The starting design is a nanobody that lays all three of its CDR loops against the helices of its target, a bacterial tetratricopeptide repeat protein. The structures and outcomes here are all computed, with no measurement of affinity behind them. Residues are numbered sequentially along each chain, not by an antibody scheme.

The target: MVTHSSPILTTGTEKEQGDTHGRVDHGSLGTSLHFLGSCLWSVGKYDEARPWFERAVTEAEQGDTHGRVDHGSLKSSLRTLAVCYRRLGRLDDTMKLEERISRI

The starting nanobody: QVQLQESGGGLVQPGGSLRLSCAASGSIFDVHNVGWYRQTPGNQRELVATIIDFGFKVYADSLKGRFTISRENAENTVYLQMNSLKPEDTAIYYCKYGLITPDYDFEDYWGQGTQVTVSS

Computed backbone of the complex, before any changes:
Amino acid sequence: MVTHSSPILTTGTEKEQGDTHGRVDHGSLGTSLHFLGSCLWSVGKYDEARPWFERAVTEAEQGDTHGRVDHGSLKSSLRTLAVCYRRLGRLDDTMKLEERISRI
Amino acid sequence: QVQLQESGGGLVQPGGSLRLSCAASGSIFDVHNVGWYRQTPGNQRELVATIIDFGFKVYADSLKGRFTISRENAENTVYLQMNSLKPEDTAIYYCKYGLITPDYDFEDYWGQGTQVTVSS
């Protein structure tokens, strides 16, 4: 199991905004968090997977070191989170994500 | 409707190789995961290897290093390359597609299985 202490988190406390060398790649972090959720998903642990997918979406929205958002990856993460909410019986949350996905 | 076609099984000697394939056809919205499971008599199906979102690959620990899963997205086909086969790998191998539906439900589709027999 990959933890939050992985190397991808080493840049999360950069001191200055606007310095390209200090910027966090939130897209890569989002992908790693999505992987953690997917491991739990694969064994049917949807409730345990949910917070990882939620964080994955939050990170993916912030984009790479230049603020560029990979909309394909974001959409995939949102679809997976929507299914996760549906499996947990959280239909209102599922509907909110469906609406959001339709606008991307 | 989604239909799966498995192939590539058979009889092989220890140390040999086989490549399994599984092609999916039909109305496919979004493939969340696709992989291979195996089953021996008297036991439950067990995971062999799966590919999930973003191309992440997960393998059963006992098979690590001998089997490689890969996927051809254009044809919705998943492969399992099986090297250094041992008699304990004898089983029925099943492919499975885990699909997200357009209404954000989830459905599993299973192949009919292909026999792999490793004998000396």

In CDR1, Asp30 forms a salt bridge with the target's Arg79, and His32 packs against and hydrogen-bonds to its Trp41. In CDR2, Ile52, Phe54 and Phe56 cover a patch made of target residues Thr31, His34, Phe35, Ser38, Ser73 and Ser76, while Asp53 hydrogen-bonds to His34 and Thr80. In CDR3, Ile100 meets the target's Val83, Tyr104 lies across its Arg79, Ala82, Glu98 and Ile101, and Asp105 pairs with its Arg86. The binder's Phe106 rests on Trp41 and makes a backbone hydrogen bond to Arg87.

What happens when the first round makes two replacements in the binder's CDR2, Ile52→Leu and Asp53→Glu? Predicted binding is stronger, and this design becomes the incumbent, the best so far, on which the next round builds. Leu52 keeps the target's Phe35 but lets go of Ser38. The longer Glu53 retains the hydrogen bonds to His34 and Thr80 and also packs on His34. Elsewhere, binder residues His32, Val58 and Ile100 gain contact with Thr80, Phe35 and Arg79, respectively. The fit seems snugger, though neither replacement can be credited alone.

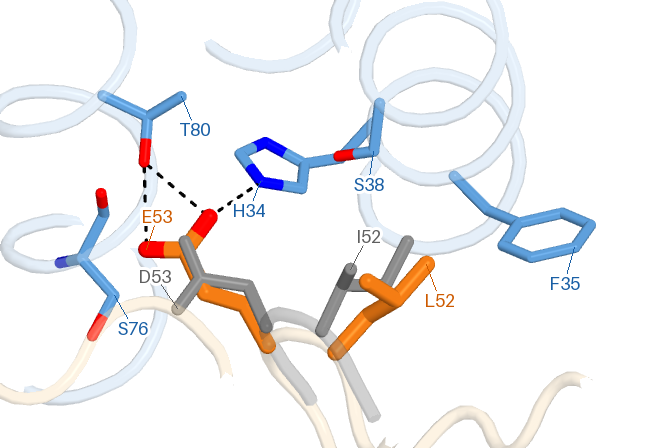
Ile52→Leu and Asp53→Glu near the target's His34, Phe35, Ser38 and Thr80, with old side chains gray, new ones orange and target residues blue. In every panel, a dashed line is a polar contact in that particular model; the discussion ignores those that don't recur across predictions.

How does Tyr104→Leu fare in CDR3? The calculation disfavors it. Leucine still reaches the target's Arg79 and Glu98 and adds a backbone hydrogen bond to Arg86, but loses Ala82 and Ile101. In this setting, the smaller side chain apparently covers too little of the nonpolar surface under the ring.

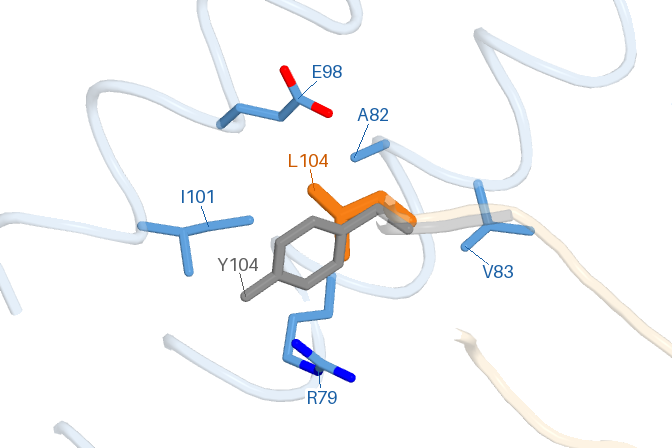
Tyr104→Leu beside the target's Arg79, Ala82, Glu98 and Ile101.

What does Glu53→Thr do in CDR2? It is predicted to destabilize the complex. Threonine packs on the target's His34, but the hydrogen bonds to His34 and Thr80 are gone, probably because its hydroxyl sits too close to the backbone to reach them.

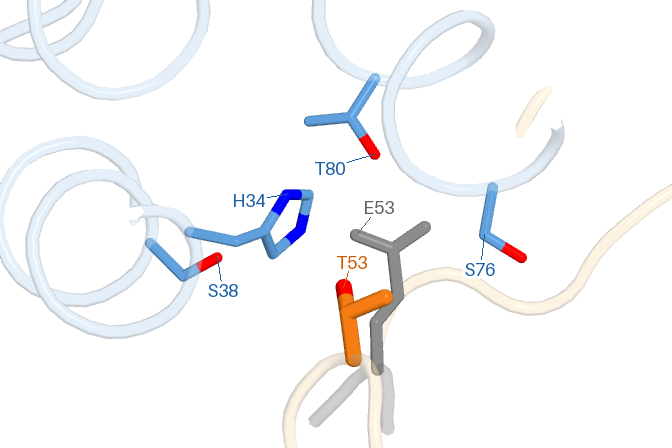
Glu53→Thr with the target's His34 and Thr80.

And Phe29→Ser, in CDR1? The variant is inferior by the score. Phenylalanine only grazes the target's Arg79, and serine makes no lasting contact, while the binder's Phe106 picks up Val83. Such small differences explain little; the ring may help to shape its own loop.

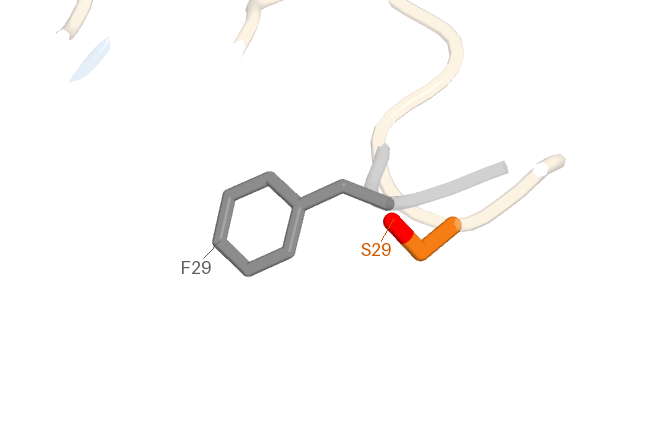
Phe29→Ser, with no target residue near enough to be drawn.

What comes of Tyr104→Gln? Predicted binding is far weaker. The calculation cannot place the binder with confidence, so there are no new contacts to read. A flexible polar amide is presumably a poor substitute for a ring spanning the target's Arg79, Ala82, Glu98 and Ile101.

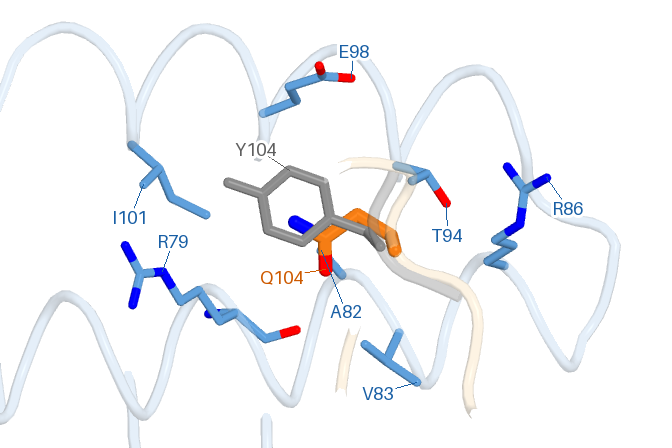
Tyr104→Gln overlaid on the earlier pose, with the target's Arg79, Ala82, Glu98 and Ile101.

Where does Val58→Ser, in CDR2, leave us? The score is essentially unchanged, and the incumbent stays. Valine packs on the target's Phe35, whereas serine merely brushes Ser5. That packing seems dispensable, perhaps because the binder's Leu52 and Phe56 also cover Phe35.

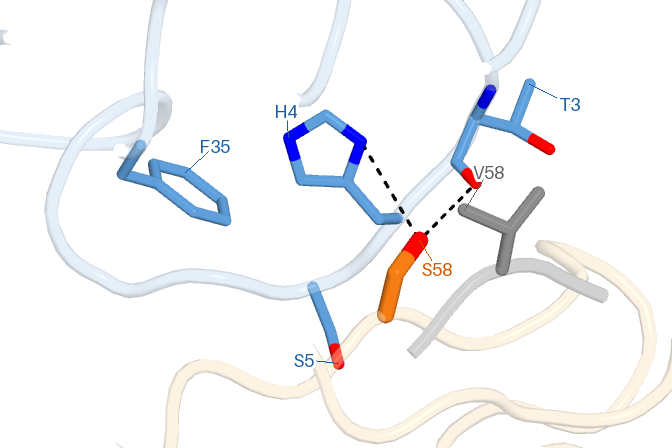
Val58→Ser near the target's Ser5 and Phe35.

What about Phe54→His in the same loop? This is computed to be highly unfavorable. Phenylalanine lies against the target's Thr31, His34, Ser73 and Ser76, and with histidine no reliable pose emerges. Although those neighbors are polar, the site seems to prefer a large nonpolar ring to a smaller polar one.

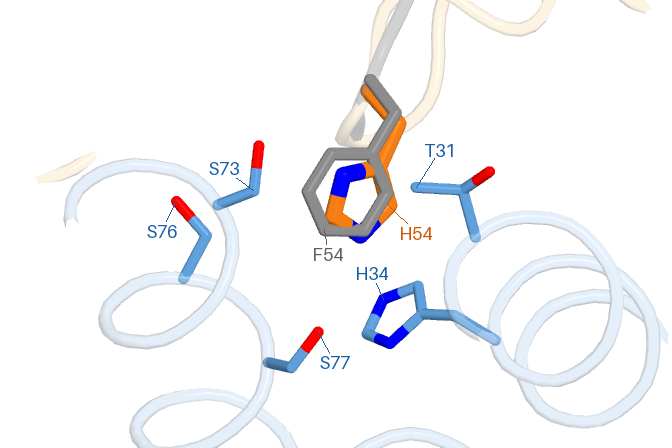
Phe54→His overlaid on the earlier pose, with the target's Thr31, His34, Ser73 and Ser76.

How do Asp103→Trp and Asp105→His work together in CDR3? The pair is strongly disfavored by the calculation, which finds no dependable pose. In the incumbent, Asp103 forms a salt bridge with the target's Arg86 and Asp105 packs against it. Removing both negative charges beside an arginine is a plausible cause, as is the bulk of tryptophan, but this round cannot separate the replacements.

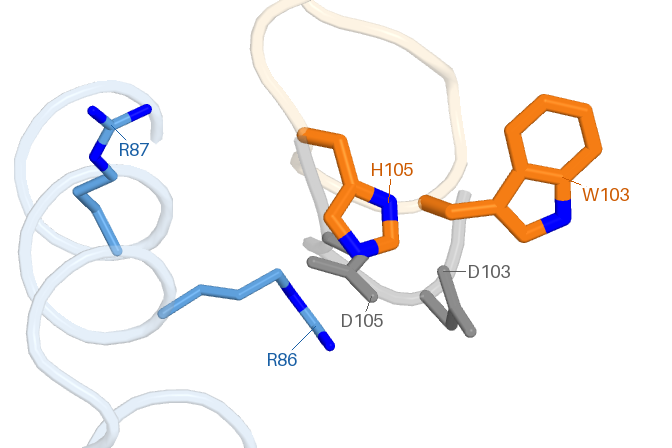
Asp103→Trp and Asp105→His near the target's Arg86 and Arg87.

What follows from reversing a charge with Glu53→Arg? The replacement is predicted to stabilize the complex and is carried forward. Arginine gives up the hydrogen bond to the target's His34 but still packs there, keeps the bond to Thr80 and extends onto Ser76. The binder's Phe106 also gains Val83. Evidently this position needs no acid, and a long chain with a hydrogen-bonding tip may simply fit more of the surface.

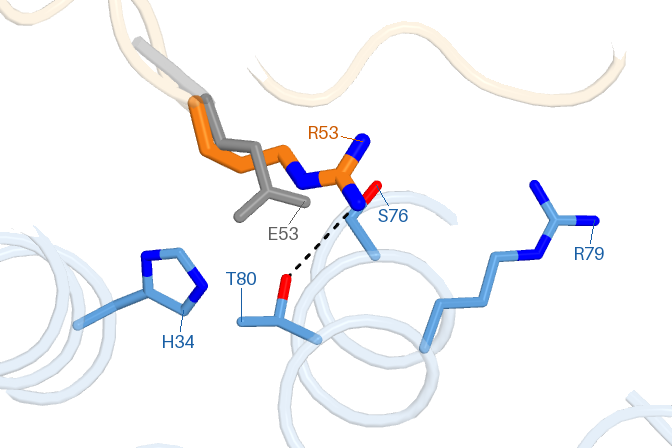
Glu53→Arg among the target's His34, Ser76, Arg79 and Thr80.

And if Arg53→Asp restores the original residue? Predicted binding is much weaker. Aspartate packs on the target's His34 and hydrogen-bonds to it and to Thr80, but Ser76 is lost and the binder shifts, bringing its Phe106 onto Trp41. Hydrogen bonds alone therefore seem insufficient, and reach may matter more.

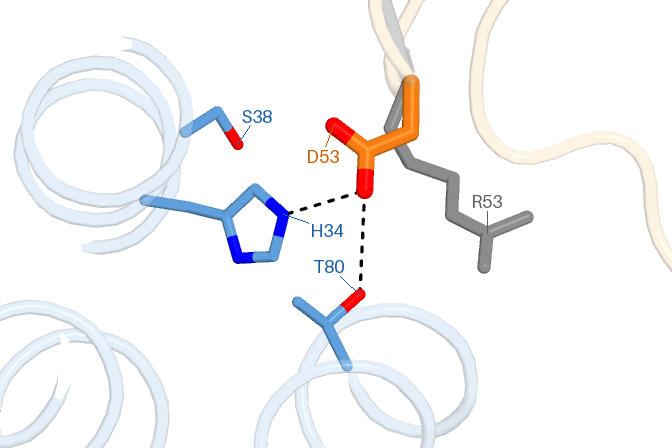
Arg53→Asp with the target's His34, Ser38 and Thr80.

What is the effect of His32→Leu in CDR1? The variant is superior by the score and becomes the incumbent. By this stage histidine packs only on the target's Thr80, whereas leucine touches both Thr80 and Trp41. The pose adjusts, and the binder's Tyr104 gains Val83 while its Phe106 gains Trp41. A nonpolar side chain plausibly suits the space between an indole ring and a threonine methyl group.

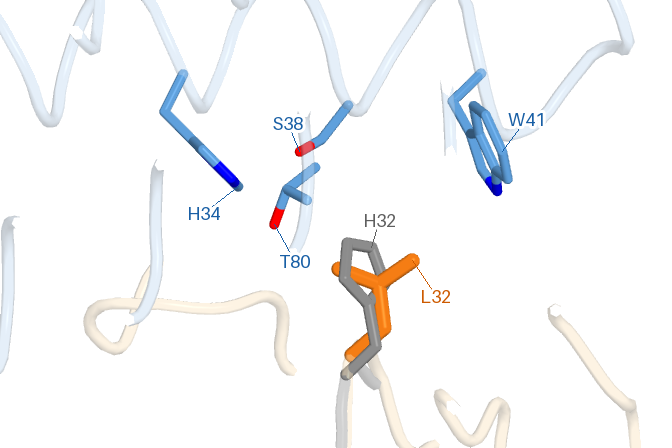
His32→Leu beside the target's Trp41 and Thr80.

How does the complex respond to Phe54→Gln? The replacement is predicted to destabilize it severely. Firm packing on the target's Thr31, His34, Ser73 and Ser76 fades to glancing contact with these and Ser77. The binder's Leu52 gains Ser38, but its Leu32 loses Thr80. As with histidine, polarity does not appear to make up for the phenyl ring.

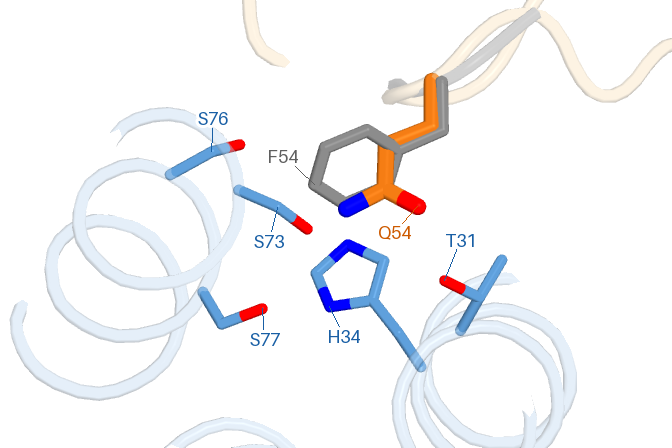
Phe54→Gln among the target's Thr31, His34, Ser73, Ser76 and Ser77.

What does the nearby Phe56→Gly bring? It is computed to be unfavorable. Without a side chain, the position leaves the target's Thr31 and scarcely meets Phe35. The binder moves, gaining a Leu52 contact with Ser38 and a backbone hydrogen bond from its Thr101 to Arg79, while Tyr104 slips off Val83 and Asp105 stops packing on Arg86. The ring may thus help to seat the whole nanobody.

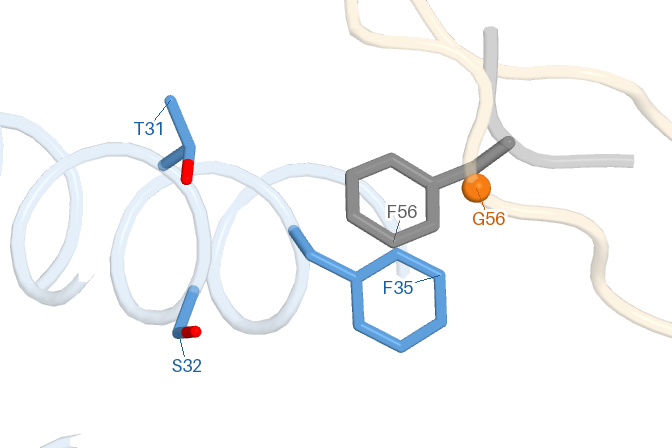
Phe56→Gly near the target's Thr31 and Phe35.

What does Tyr104→Leu do on the present incumbent? The two designs score about level, and tyrosine stays. This time leucine holds the target's Ala82 and Ile101 along with Arg79 and Glu98, losing only Val83, and makes a backbone hydrogen bond to Arg86. The binder's Ile100 and Thr101 add backbone bonds to Arg79, although its Asp105 loses packing on Arg86 and its Arg53 comes near the like-charged Arg79. These changes may cancel out. Notice that one replacement can fare differently as the rest of the binder changes.

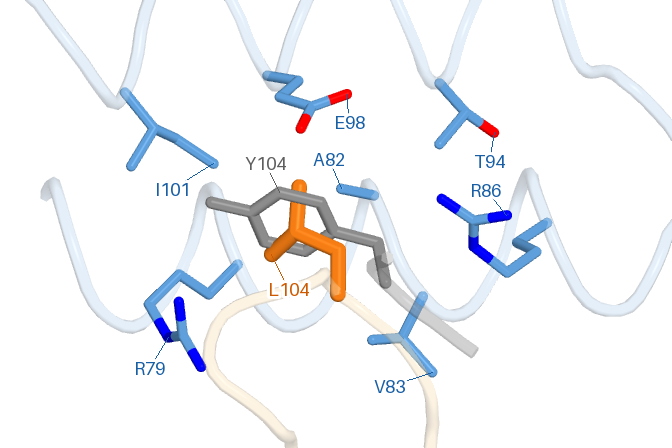
Tyr104→Leu with the target's Arg79, Ala82, Val83, Glu98 and Ile101.

And Tyr104→Asn? It is far inferior by the score. Asparagine hydrogen-bonds to the target's Arg79, makes a backbone bond to Arg86 and packs on Glu98, while the binder's Leu52 gains Ser38. But Ala82, Val83 and Ile101 lose their partner, and polar bonds apparently cannot repay that loss.

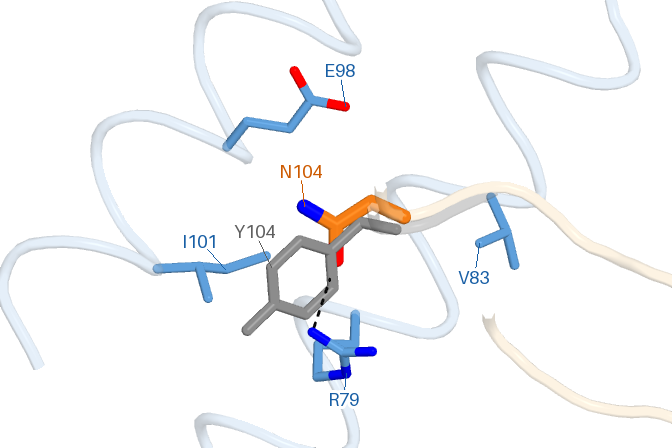
Tyr104→Asn near the target's Arg79, Val83, Glu98 and Ile101.

How does Tyr104→Gln fare in this setting? Again, predicted binding is far weaker. Glutamine packs on the target's Arg79, Ala82 and Glu98, and backbone bonds form to Arg86 and, from the binder's Ile100 and Thr101, to Arg79. Val83 and Ile101 are lost. Comparison with leucine suggests that nonpolar character, and perhaps contact with Ile101, is what counts.

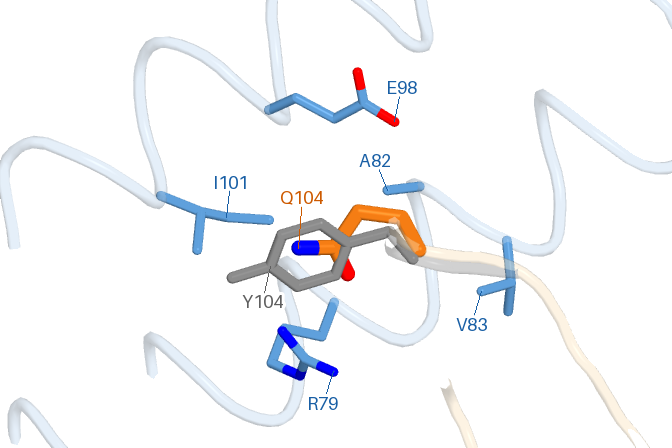
Tyr104→Gln beside the target's Arg79, Ala82, Val83, Glu98 and Ile101.

What happens with Phe29→Ala and Phe54→Ile at once? The calculation heavily disfavors the combination and gives no trustworthy pose. One ring had come to pack on the target's Arg79, and the other covered Thr31, His34, Ser73 and Ser76. Both newcomers are nonpolar but smaller, and either could be responsible.

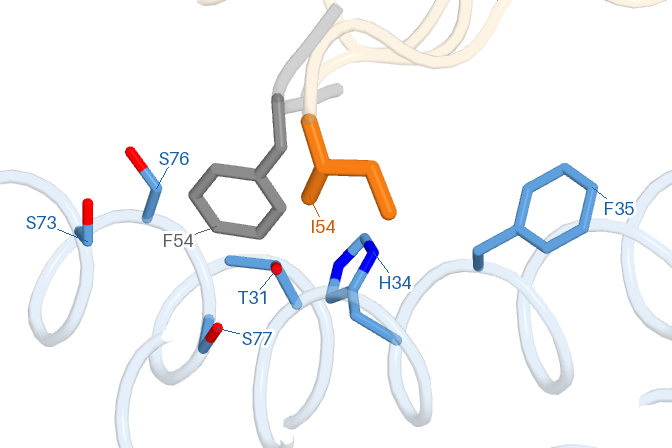
Phe54→Ile overlaid on the earlier pose, with the target's Thr31, His34, Ser73 and Ser76.

What of Phe54→Met together with Tyr104→Gln? They are predicted to destabilize the complex greatly. The rings against the target's His34 and Ile101 are both gone, and the binder's placement becomes uncertain. Since glutamine at 104 is very costly by itself, we learn little about methionine at 54.

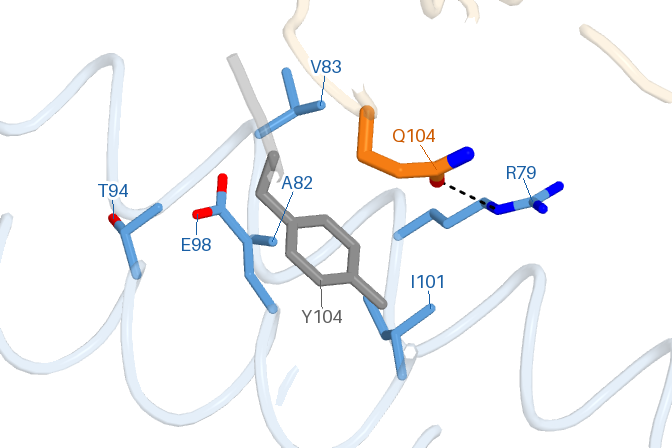
Tyr104→Gln with the target's Arg79, Ala82, Val83, Glu98 and Ile101.

How does Phe29→Leu turn out in CDR1? It is computed to be very unfavorable. Leucine packs on the target's Arg79 just as phenylalanine does, so the contacts do not explain the result. Taken with the serine variant, it suggests that the ring itself matters, whether against the arginine or within the loop.

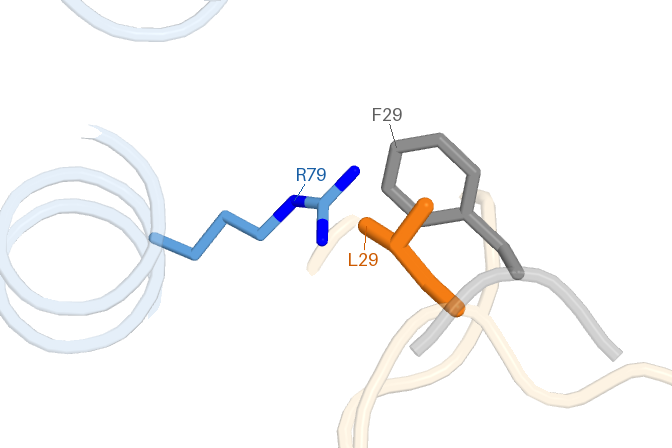
Phe29→Leu next to the target's Arg79.

The best design overall is the incumbent carrying His32→Leu, Ile52→Leu and Asp53→Arg. Its predicted binding is far stronger than that of the start, and its interface is modelled with confidence.

Its sequence: QVQLQESGGGLVQPGGSLRLSCAASGSIFDVLNVGWYRQTPGNQRELVATILRFGFKVYADSLKGRFTISRENAENTVYLQMNSLKPEDTAIYYCKYGLITPDYDFEDYWGQGTQVTVSS

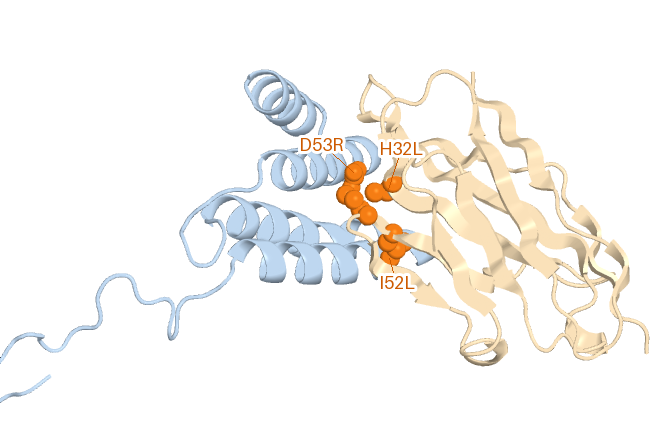
The whole final complex, with the target pale blue, the binder pale orange and the side chains that differ from the start as orange spheres.

So what does this target want from a binder? The predictions favor broad nonpolar coverage of its helices, with phenylalanine at binder position 54 against Thr31, His34, Ser73 and Ser76, at 56 over Thr31 and Phe35, and at 29 beside Arg79. They favor tyrosine at 104, across Arg79, Ala82, Val83, Glu98 and Ile101, with leucine comparable only in the later setting. Position 32 does best with leucine against Trp41 and Thr80, and 53 with a long arginine that packs on His34 and, in the final model, hydrogen-bonds to Ser76 and Thr80. Leu52 on Phe35 is retained without proof of its own contribution, as are the binder's Asp30, Ile100 and Phe106, while position 58 tolerates serine. The predictions argue against polar side chains at 54 and 104, short ones at 53, giving up the ring at 29 or 56, and the joint replacement of Asp103 and Asp105 that leaves the target's Arg86 without its acidic partners.